# Swaps in a minibinder designed against ComFB

The target was competence protein ComFB from Cyanobacteriota.

Target sequence: MLNRNSSSPKVYHNVIELLVTEEVQEQLKKVPHNLQPYIEPVEVATYALNRLPALYASSEEGQKRQLKYARQQLQEQITLAVRQGIMAVQRDPIRNSTPLSWISDDRLEAAQRALEALRLVLNRPDLSWETLVPVVRQALYKAARKQKH

Starting binder sequence: NNGGFPSPAALRRFLRERRNALAASFSLQRSLIRFFDAVENDPELTDADAERMMASTMRKAEKLLRAYHRFKAAA

The predicted pose of the binder on its target:
């Protein structure tokens, strides 16, 4: 996993992102528990943000003002856009470019964890999926030979 | 891979296959640990018992590899 560094302060913030993030979290609580693992919050937020106006602020006072405006005037649009995003993610949950990040990360994480565990059990830090079977075979025969001596 | 999201059923199948691959990994790990412990600590382990445990462990390794390939291909 690459080291993540954040060195750049943002000059401007889209305050709609804050409200969308809140709304996604609130609406996901209402989704049936058995469906929640299938709905990626970032994909829902992305869907919603692409369908909402942006409101930028560069100061704390401006952010408070724009948030107040958005809650009063745009909340219904935000609620609808998030609901539509949840429905859209469920209807078409695989995309070549967009879902690859969360599907790939989850898949890679599971495979990496399995391989790392086996590396420890076999004491073979170089174990790969391509060498799994021959390495296991070698380890079993080596252990059996040691007992016979 | 195709350019769209899977149906909800296809996504649930994908996640189920991932869970099954993890279970296969744990089964192999347990089988390896059990064999190494028996070889090191059981002076009554016969050659036949050791061969059966090795064959069973190898079947689990092959099963895990097949599960990984199905999982990788489904993505």
């Amino acid at each position: 996993m690459l080291n993540r560094n954040s060195s750049s302060p943002k000059v401007y913030h889209n305050v709609i992102e804050l409200l969308v993030t809140e709304e996604v979290q609130e609406q996901l609580k209402k989704v049936p528990h058995n469906l929640q693992p299938y709905i990626e919050p970032v994909e829902v937020a992305t869907y919603a943000l692409n369908r909402l106006p942006a409101l930028y602020a560069s100061s704390e006072e401006g952010q408070k003002r724009q948030l107040k405006y958005a809650r009063q005037q745009l909340q219904e649009q935000i609620t609808l856009a998030v609901r539509q995003g949840i429905m859209a993610v469920q209807r078409d949950p695989i995309r070549n470019s967009t879902p690859l990040s969360w599907i790939s990360d989850d898949r890679l994480e599971a495979a990496q964890r399995a391989l790392e565990a086996l590396r420890l059990v076999l004491n073979r830090p170089d174990l790969s999926w391509e060498t799994l079977v021959p390495v296991v075979r070698q380890a079993l025969y080596k252990a059996a030979r040691k007992q016979k001596h | 891979n195709n350019g769209g999201f899977p149906s909800p059923a296809a996504l649930r199948r994908f996640l189920r296959e991932r869970r099954n691959a993890l279970a296969a990994s744990f089964s192999l790990q347990r089988s390896l640990i059990r064999f190494f412990d028996a070889v090191e600590n059981d002076p009554e382990l016969t050659d036949a018992d050791a061969e059966r445990m090795m064959a069973s462990t190898m079947r689990k390794a092959e099963k895990l590899l097949r599960a990984y390939h199905r999982f990788k291909a489904a993505a």

All structures and outcomes described here were computed, and none was measured experimentally.

## L28Y

Swapping Leu28, in the binder's first helix, for tyrosine caused a large predicted loss. The leucine had rested against target Leu118, whereas the variant could not be placed reliably on the target, leaving its contacts unknown. A larger, hydroxyl-bearing ring may have been too much for this nonpolar site. The starting design remained the current lead.

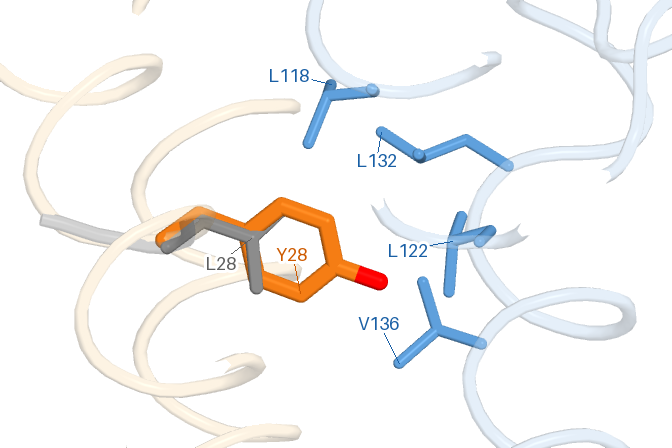
L28Y laid onto the earlier design's pose, with the old side chain in gray, the new one in orange and target Leu118, Leu122, Leu132 and Val136 in blue. The close-ups each come from a single predicted structure, whose polar contacts are dashed; the text counts only contacts that most of the models share.

## L65F

The modelled interface deteriorated with L65F, in the second helix, and the swap was dropped. Binder Leu65 had lain against target Trp129, but the phenylalanine met target Val133 instead. The binder also moved, separating its Leu11 and Leu15 from target Tyr38. Although both side chains are hydrophobic, the rigid ring perhaps could not fit beside the tryptophan as leucine had.

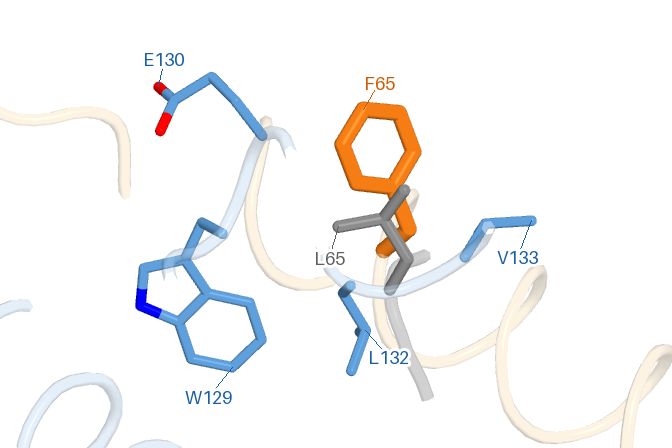
L65F with target Trp129, Glu130, Leu132 and Val133.

## N1H

N1H, at the binder's amino terminus, left predicted affinity essentially unchanged and was not kept. The asparagine had only grazed target Asn96, and the histidine found no lasting partner, as might be expected at a loose chain end. A change of pose took binder Leu11 off target Tyr38 at no evident cost.

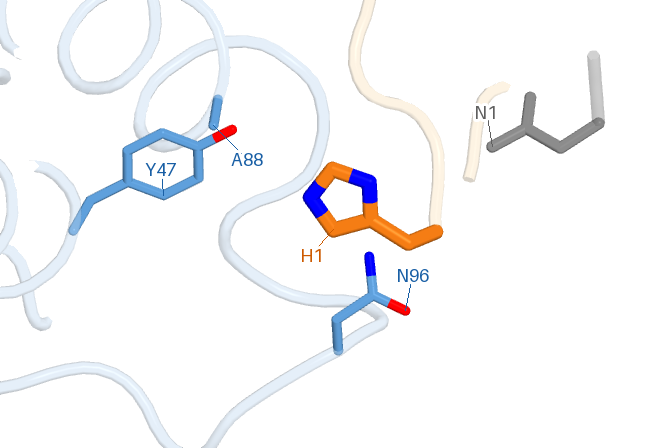
N1H with target Tyr47, Ala88 and Asn96, the old binder overlaid on the new pose.

## M58L

The second-helix swap M58L brought neither a predicted gain nor a loss, so the methionine stayed. Binder Met58 had spanned target Val133, Val136, Arg137 and Leu140. The shorter, branched leucine retained all but Val133, while binder Leu11 left target Tyr38 as the pose adjusted. Leucine apparently covered enough of this largely nonpolar patch to serve equally well.

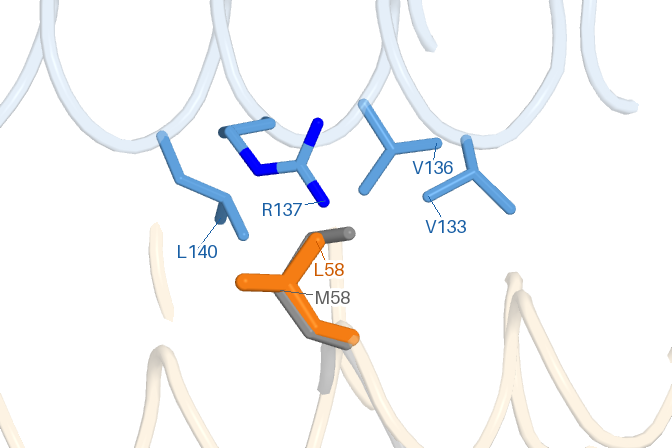
M58L in the new pose, with target Val133, Val136, Arg137 and Leu140.

## L22N

Predicted affinity increased with L22N, in the first helix, and this variant became the current lead. Both leucine and asparagine made only glancing contact with target Ala110, so the local contacts did not explain the gain.

The binder did settle differently. Its Asp37 formed a salt bridge with target Arg65, and its Tyr68 reached target Leu108. In exchange, binder Leu11 and Leu15 left target Tyr38, and binder Arg18 lost its salt bridge with target Asp106. The benefit may have come from this rearrangement as a whole.

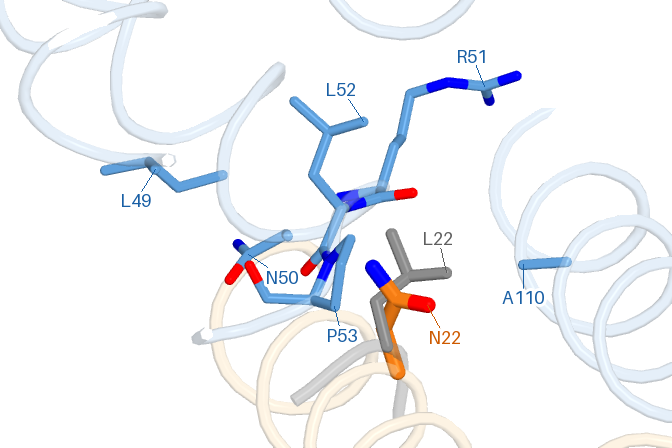
L22N with target Leu49, Asn50, Arg51, Leu52, Pro53 and Ala110, the old binder overlaid on the new pose.

## N2Q+R16I+R19L

Combining N2Q in the amino-terminal loop with R16I and R19L in the first helix produced a predicted loss, and none was carried forward. The original residues had had no persistent target partners, and of their replacements only Leu19 brushed the target, at Leu80. In the altered pose, binder Phe71 gained target Ala111, but binder Phe36 parted from target Leu122 and the salt bridge from binder Asp37 to target Arg65 broke. Making charged positions hydrophobic may have encouraged a poorer placement, although no swap could be blamed individually.

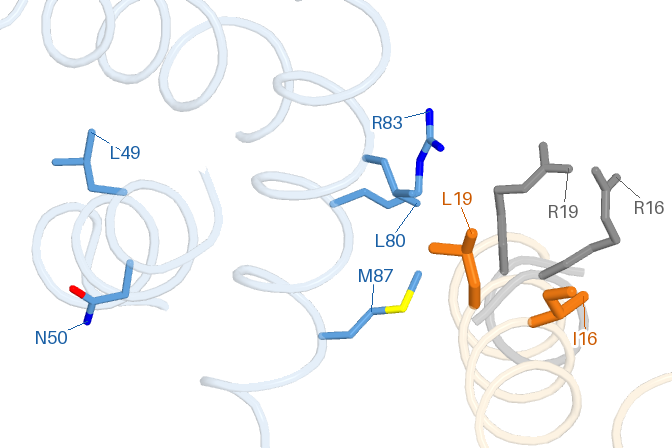
R16I+R19L with target Leu49, Asn50, Leu80, Arg83 and Met87.

## P8A+A50V+F71L

The modelled interface improved when P8A in the first helix was combined with A50V and F71L in the second, and all three joined L22N in the current lead. Binder position 8 had no stable contact before or after, while Val50 made a faint new contact with target Ala144. At binder position 71, phenylalanine had leaned on target Arg107, whereas leucine met target Leu108, a natural aliphatic partner.

As the binder moved, its Phe14 passed from target Ile103 to Arg107, its Arg18 reached target Ala110 and its Ala75 reached target Leu108. Binder Tyr68 left that leucine, and binder Asp37 lost its salt bridge with target Arg65. The new packing around target Leu108 plausibly helped, but the swaps were not tested separately.

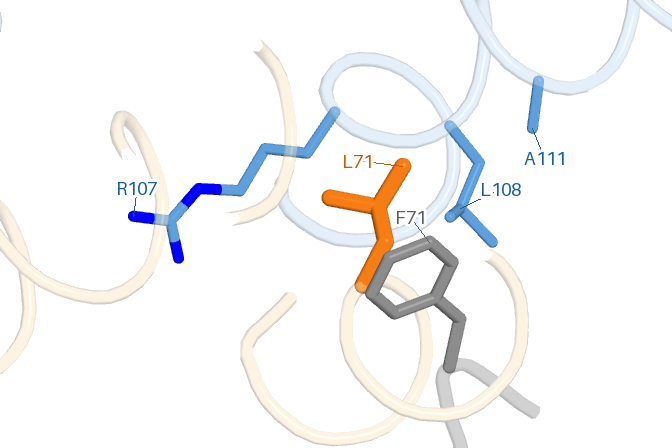
F71L in the new pose, with target Arg107, Leu108 and Ala111.

## L32M

With L32M, in the first helix, predicted affinity decreased sharply, and the current lead kept its leucine. Binder Leu32 had sat against target Val121 and Leu122. Methionine held both and extended to target Val136, and the accompanying movement brought binder Phe36 onto target Leu140. These added contacts did not account for so large a loss. One possibility was that the site suited the compact, branched shape of leucine better than a longer, more flexible chain.

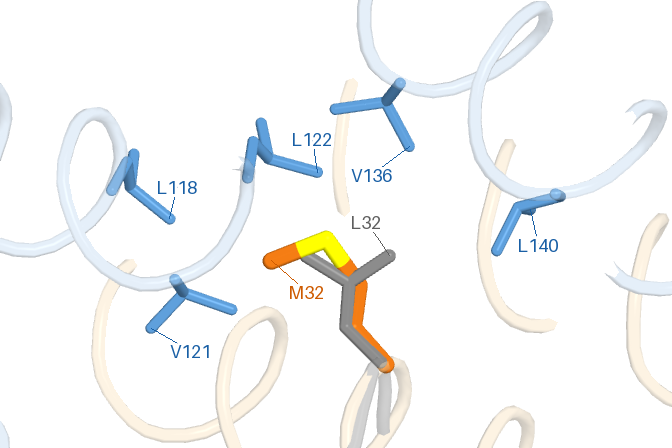
L32M in the new pose, with target Leu118, Val121, Leu122, Val136 and Leu140.

## R12Q

R12Q, also in the first helix, made no appreciable difference to predicted affinity and was set aside. Binder Arg12 had touched target Tyr38 in the starting design but had no consistent partner in the current lead, and glutamine found none either. Although the pose changed, the positive charge seemed dispensable in this setting.

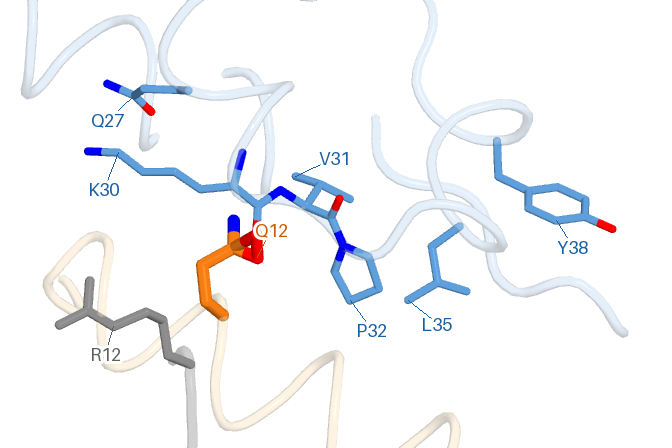
R12Q with target Gln27, Lys30, Val31, Pro32, Leu35 and Tyr38.

## F36M

The modelled interface was about as good with the first-helix swap F36M as without it, and the current lead stood. Binder Phe36 had nestled against target Leu122, Ala139 and Ala143, whereas methionine, in a shifted pose, only skimmed target Val121 and Leu122. The contacts did not reveal why giving up this aromatic packing cost so little.

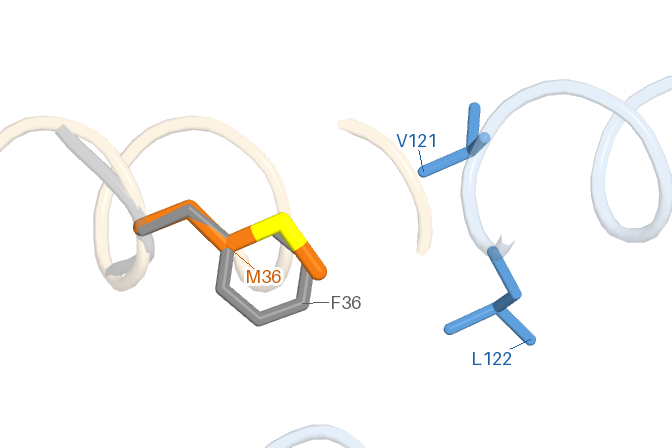
F36M with target Val121 and Leu122, the old binder overlaid on the new pose.

## A21V

A predicted gain followed A21V, in the first helix, and the swap was added to the current lead. Binder Ala21 had made no sustained contact, while valine lightly touched target Ala110, Ala111 and Ala114. Small alanine side chains leave room on a helix face, which a modestly larger nonpolar group may have begun to fill. The binder also repositioned, bringing its Pro6 onto target Trp102, its Arg19 onto target Pro37 and its Ser25 onto target Ala114, so some of the benefit could have been indirect.

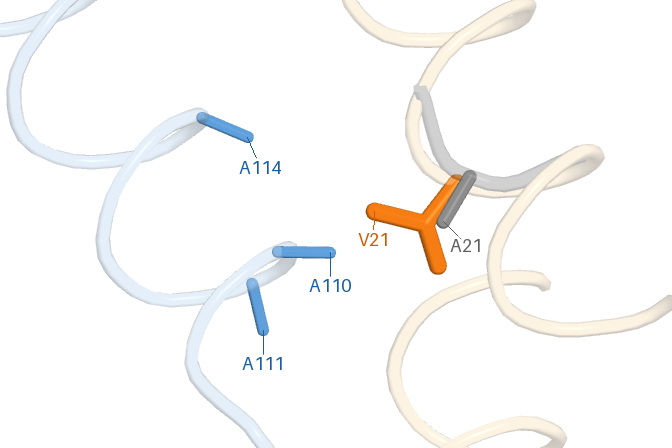
A21V in the new pose, with target Ala110, Ala111 and Ala114.

## L11I

Predicted affinity held level with L11I, early in the first helix, and the swap was not adopted. Binder Leu11 had been in marginal contact with target Trp102, and isoleucine engaged that residue more fully. Moving the branch point preserved size and hydrophobicity, and the closer fit apparently added little.

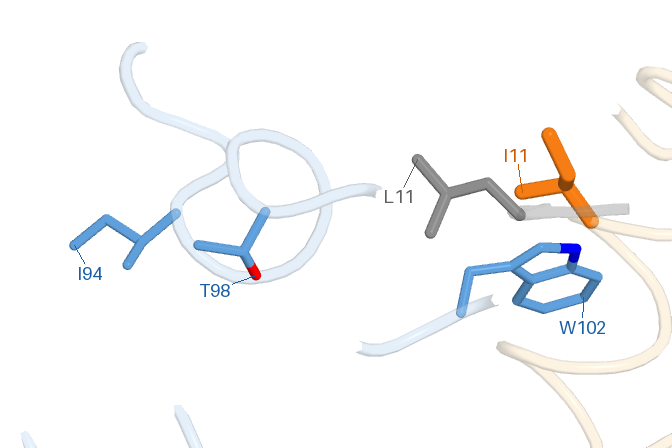
L11I with target Ile94, Thr98 and Trp102.

## F26L

F26L, midway along the first helix, was neutral in the predictions and left the current lead in place. The binder's phenylalanine had loosely approached target Thr21, Gln25 and Pro41, but the smaller leucine maintained no contact. Binder Arg19 also slipped off target Pro37 as the pose changed. These contacts probably contributed little.

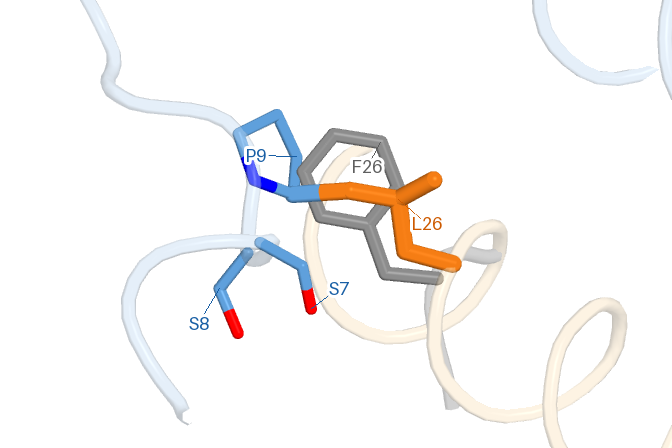
F26L with target Ser7, Ser8 and Pro9, the old binder overlaid on the new pose.

## F5W+P6W+L15I

Together, F5W and P6W in the amino-terminal loop and L15I in the first helix yielded no clear predicted change, and they were not retained. Binder Phe5 had grazed target Trp102, Pro6 had rested on it, and Leu15 had met target Pro99. Of the new residues, only Trp6 held a contact, with target Arg107. In the new pose, binder Phe14 also left target Trp102, and binder Arg19 left target Pro37. Either this end of the binder was permissive, or opposing effects cancelled.

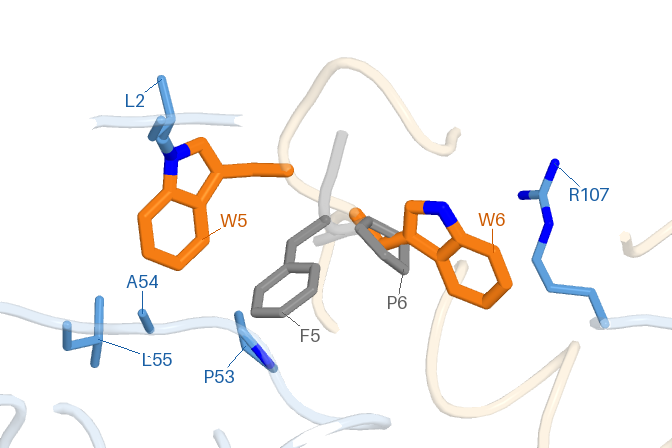
F5W+P6W in the new pose, with target Leu2, Pro53, Ala54, Leu55 and Arg107.

## M54Q

The modelled interface neither improved nor deteriorated with M54Q, in the second helix, so the methionine was kept. Glutamine preserved the packing of binder Met54 against target Leu140 and Tyr141 and added a hydrogen bond to the Leu140 backbone. The cost of withdrawing a polar amide from water may have offset that bond.

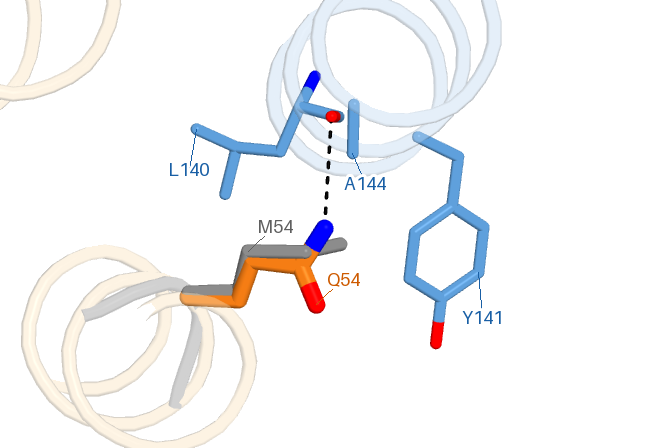
M54Q in the new pose, with target Leu140, Tyr141 and Ala144.

## A61G

A61G, in the second helix, left predicted affinity about where it had been and was not taken forward. The methyl group of binder Ala61 had abutted target Val136, whereas glycine came only just within reach of target Leu132 and Val133. That small contact appeared expendable, though glycine generally makes a helix less stable.

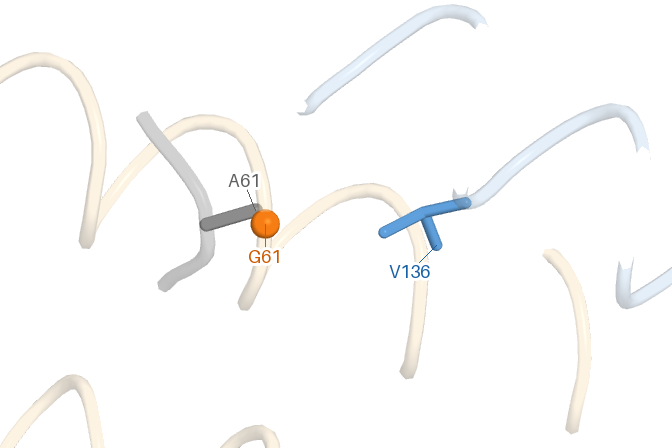
A61G with target Val136.

## L45V

No predicted gain or loss came from L45V, in the loop between the binder's helices, and the current lead was unchanged. Leucine had lacked a regular partner, and valine only brushed target Gln147, consistent with a peripheral position. Elsewhere, binder Phe14 lost contact with target Trp102 without an apparent penalty.

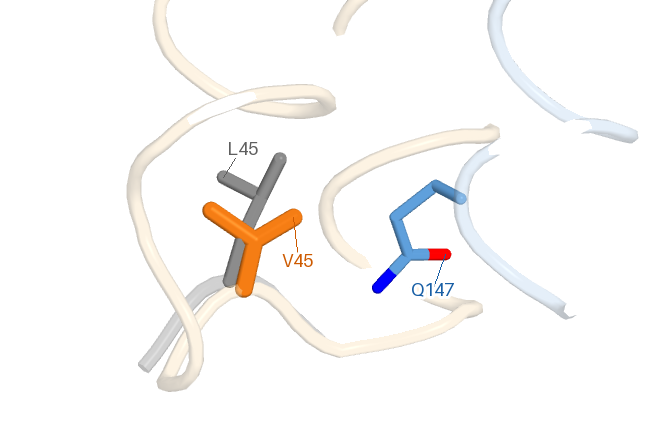
L45V with target Gln147.

## P8A+A21V+L22N+A50V+F71L

The best design overall carried P8A+A21V+L22N+A50V+F71L. Its interface was modelled with confidence and represented a large predicted gain over the start.

Final binder sequence: NNGGFPSAAALRRFLRERRNVNAASFSLQRSLIRFFDAVENDPELTDADVERMMASTMRKAEKLLRAYHRLKAAA

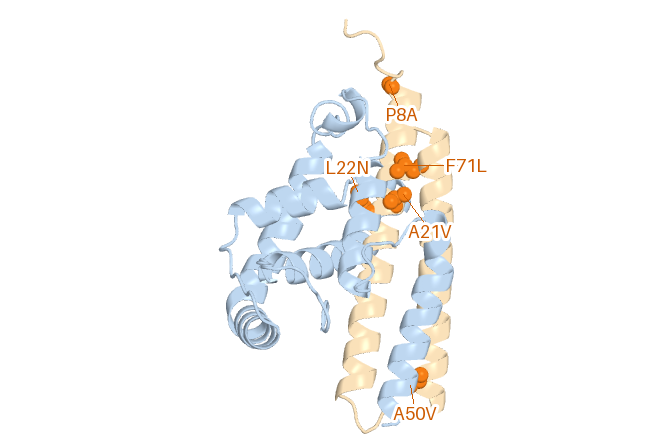
The whole final complex, with the target in pale blue, the binder in pale orange and side chains that differ from the start as orange spheres.

The predictions favored a binder that laid nonpolar side chains along the target's helical surface from Leu108 to Ala143. The clearest preferences were for leucine at binder position 28, against target Leu118, at 32, against target Val121 and Leu122, and at 65, against target Trp129, although only one alternative was tried at each. Binder Phe35, Met54, Thr57 and Met58 covered target Leu140, while binder Leu64 and Tyr68 added to the packing on target Trp129. Parts of this face were forgiving, accepting methionine at binder position 36, glutamine at 54, leucine at 58 and glycine at 61.

Around that core, the favored design had a small branched residue at binder position 21, near the target's alanines, and an aliphatic one at 71, against target Leu108, though the latter arrived with other swaps. Polar asparagine was preferred to leucine at binder position 22. In the final model it hydrogen-bonded to target Glu40, and binder Arg18 formed salt bridges with target Glu40 and Glu43. This suggested that hydrogen-bond donors and positive charge suited the acidic patch, although the asparagine's bond was not seen when the swap was first made.

The predictions argued against aromatic rings at binder positions 28 and 65, methionine at 32, and the combination that made 16 and 19 hydrophobic. Extra contacts alone did not reliably raise predicted affinity. The models favored keeping the core leucines and making modest changes around them.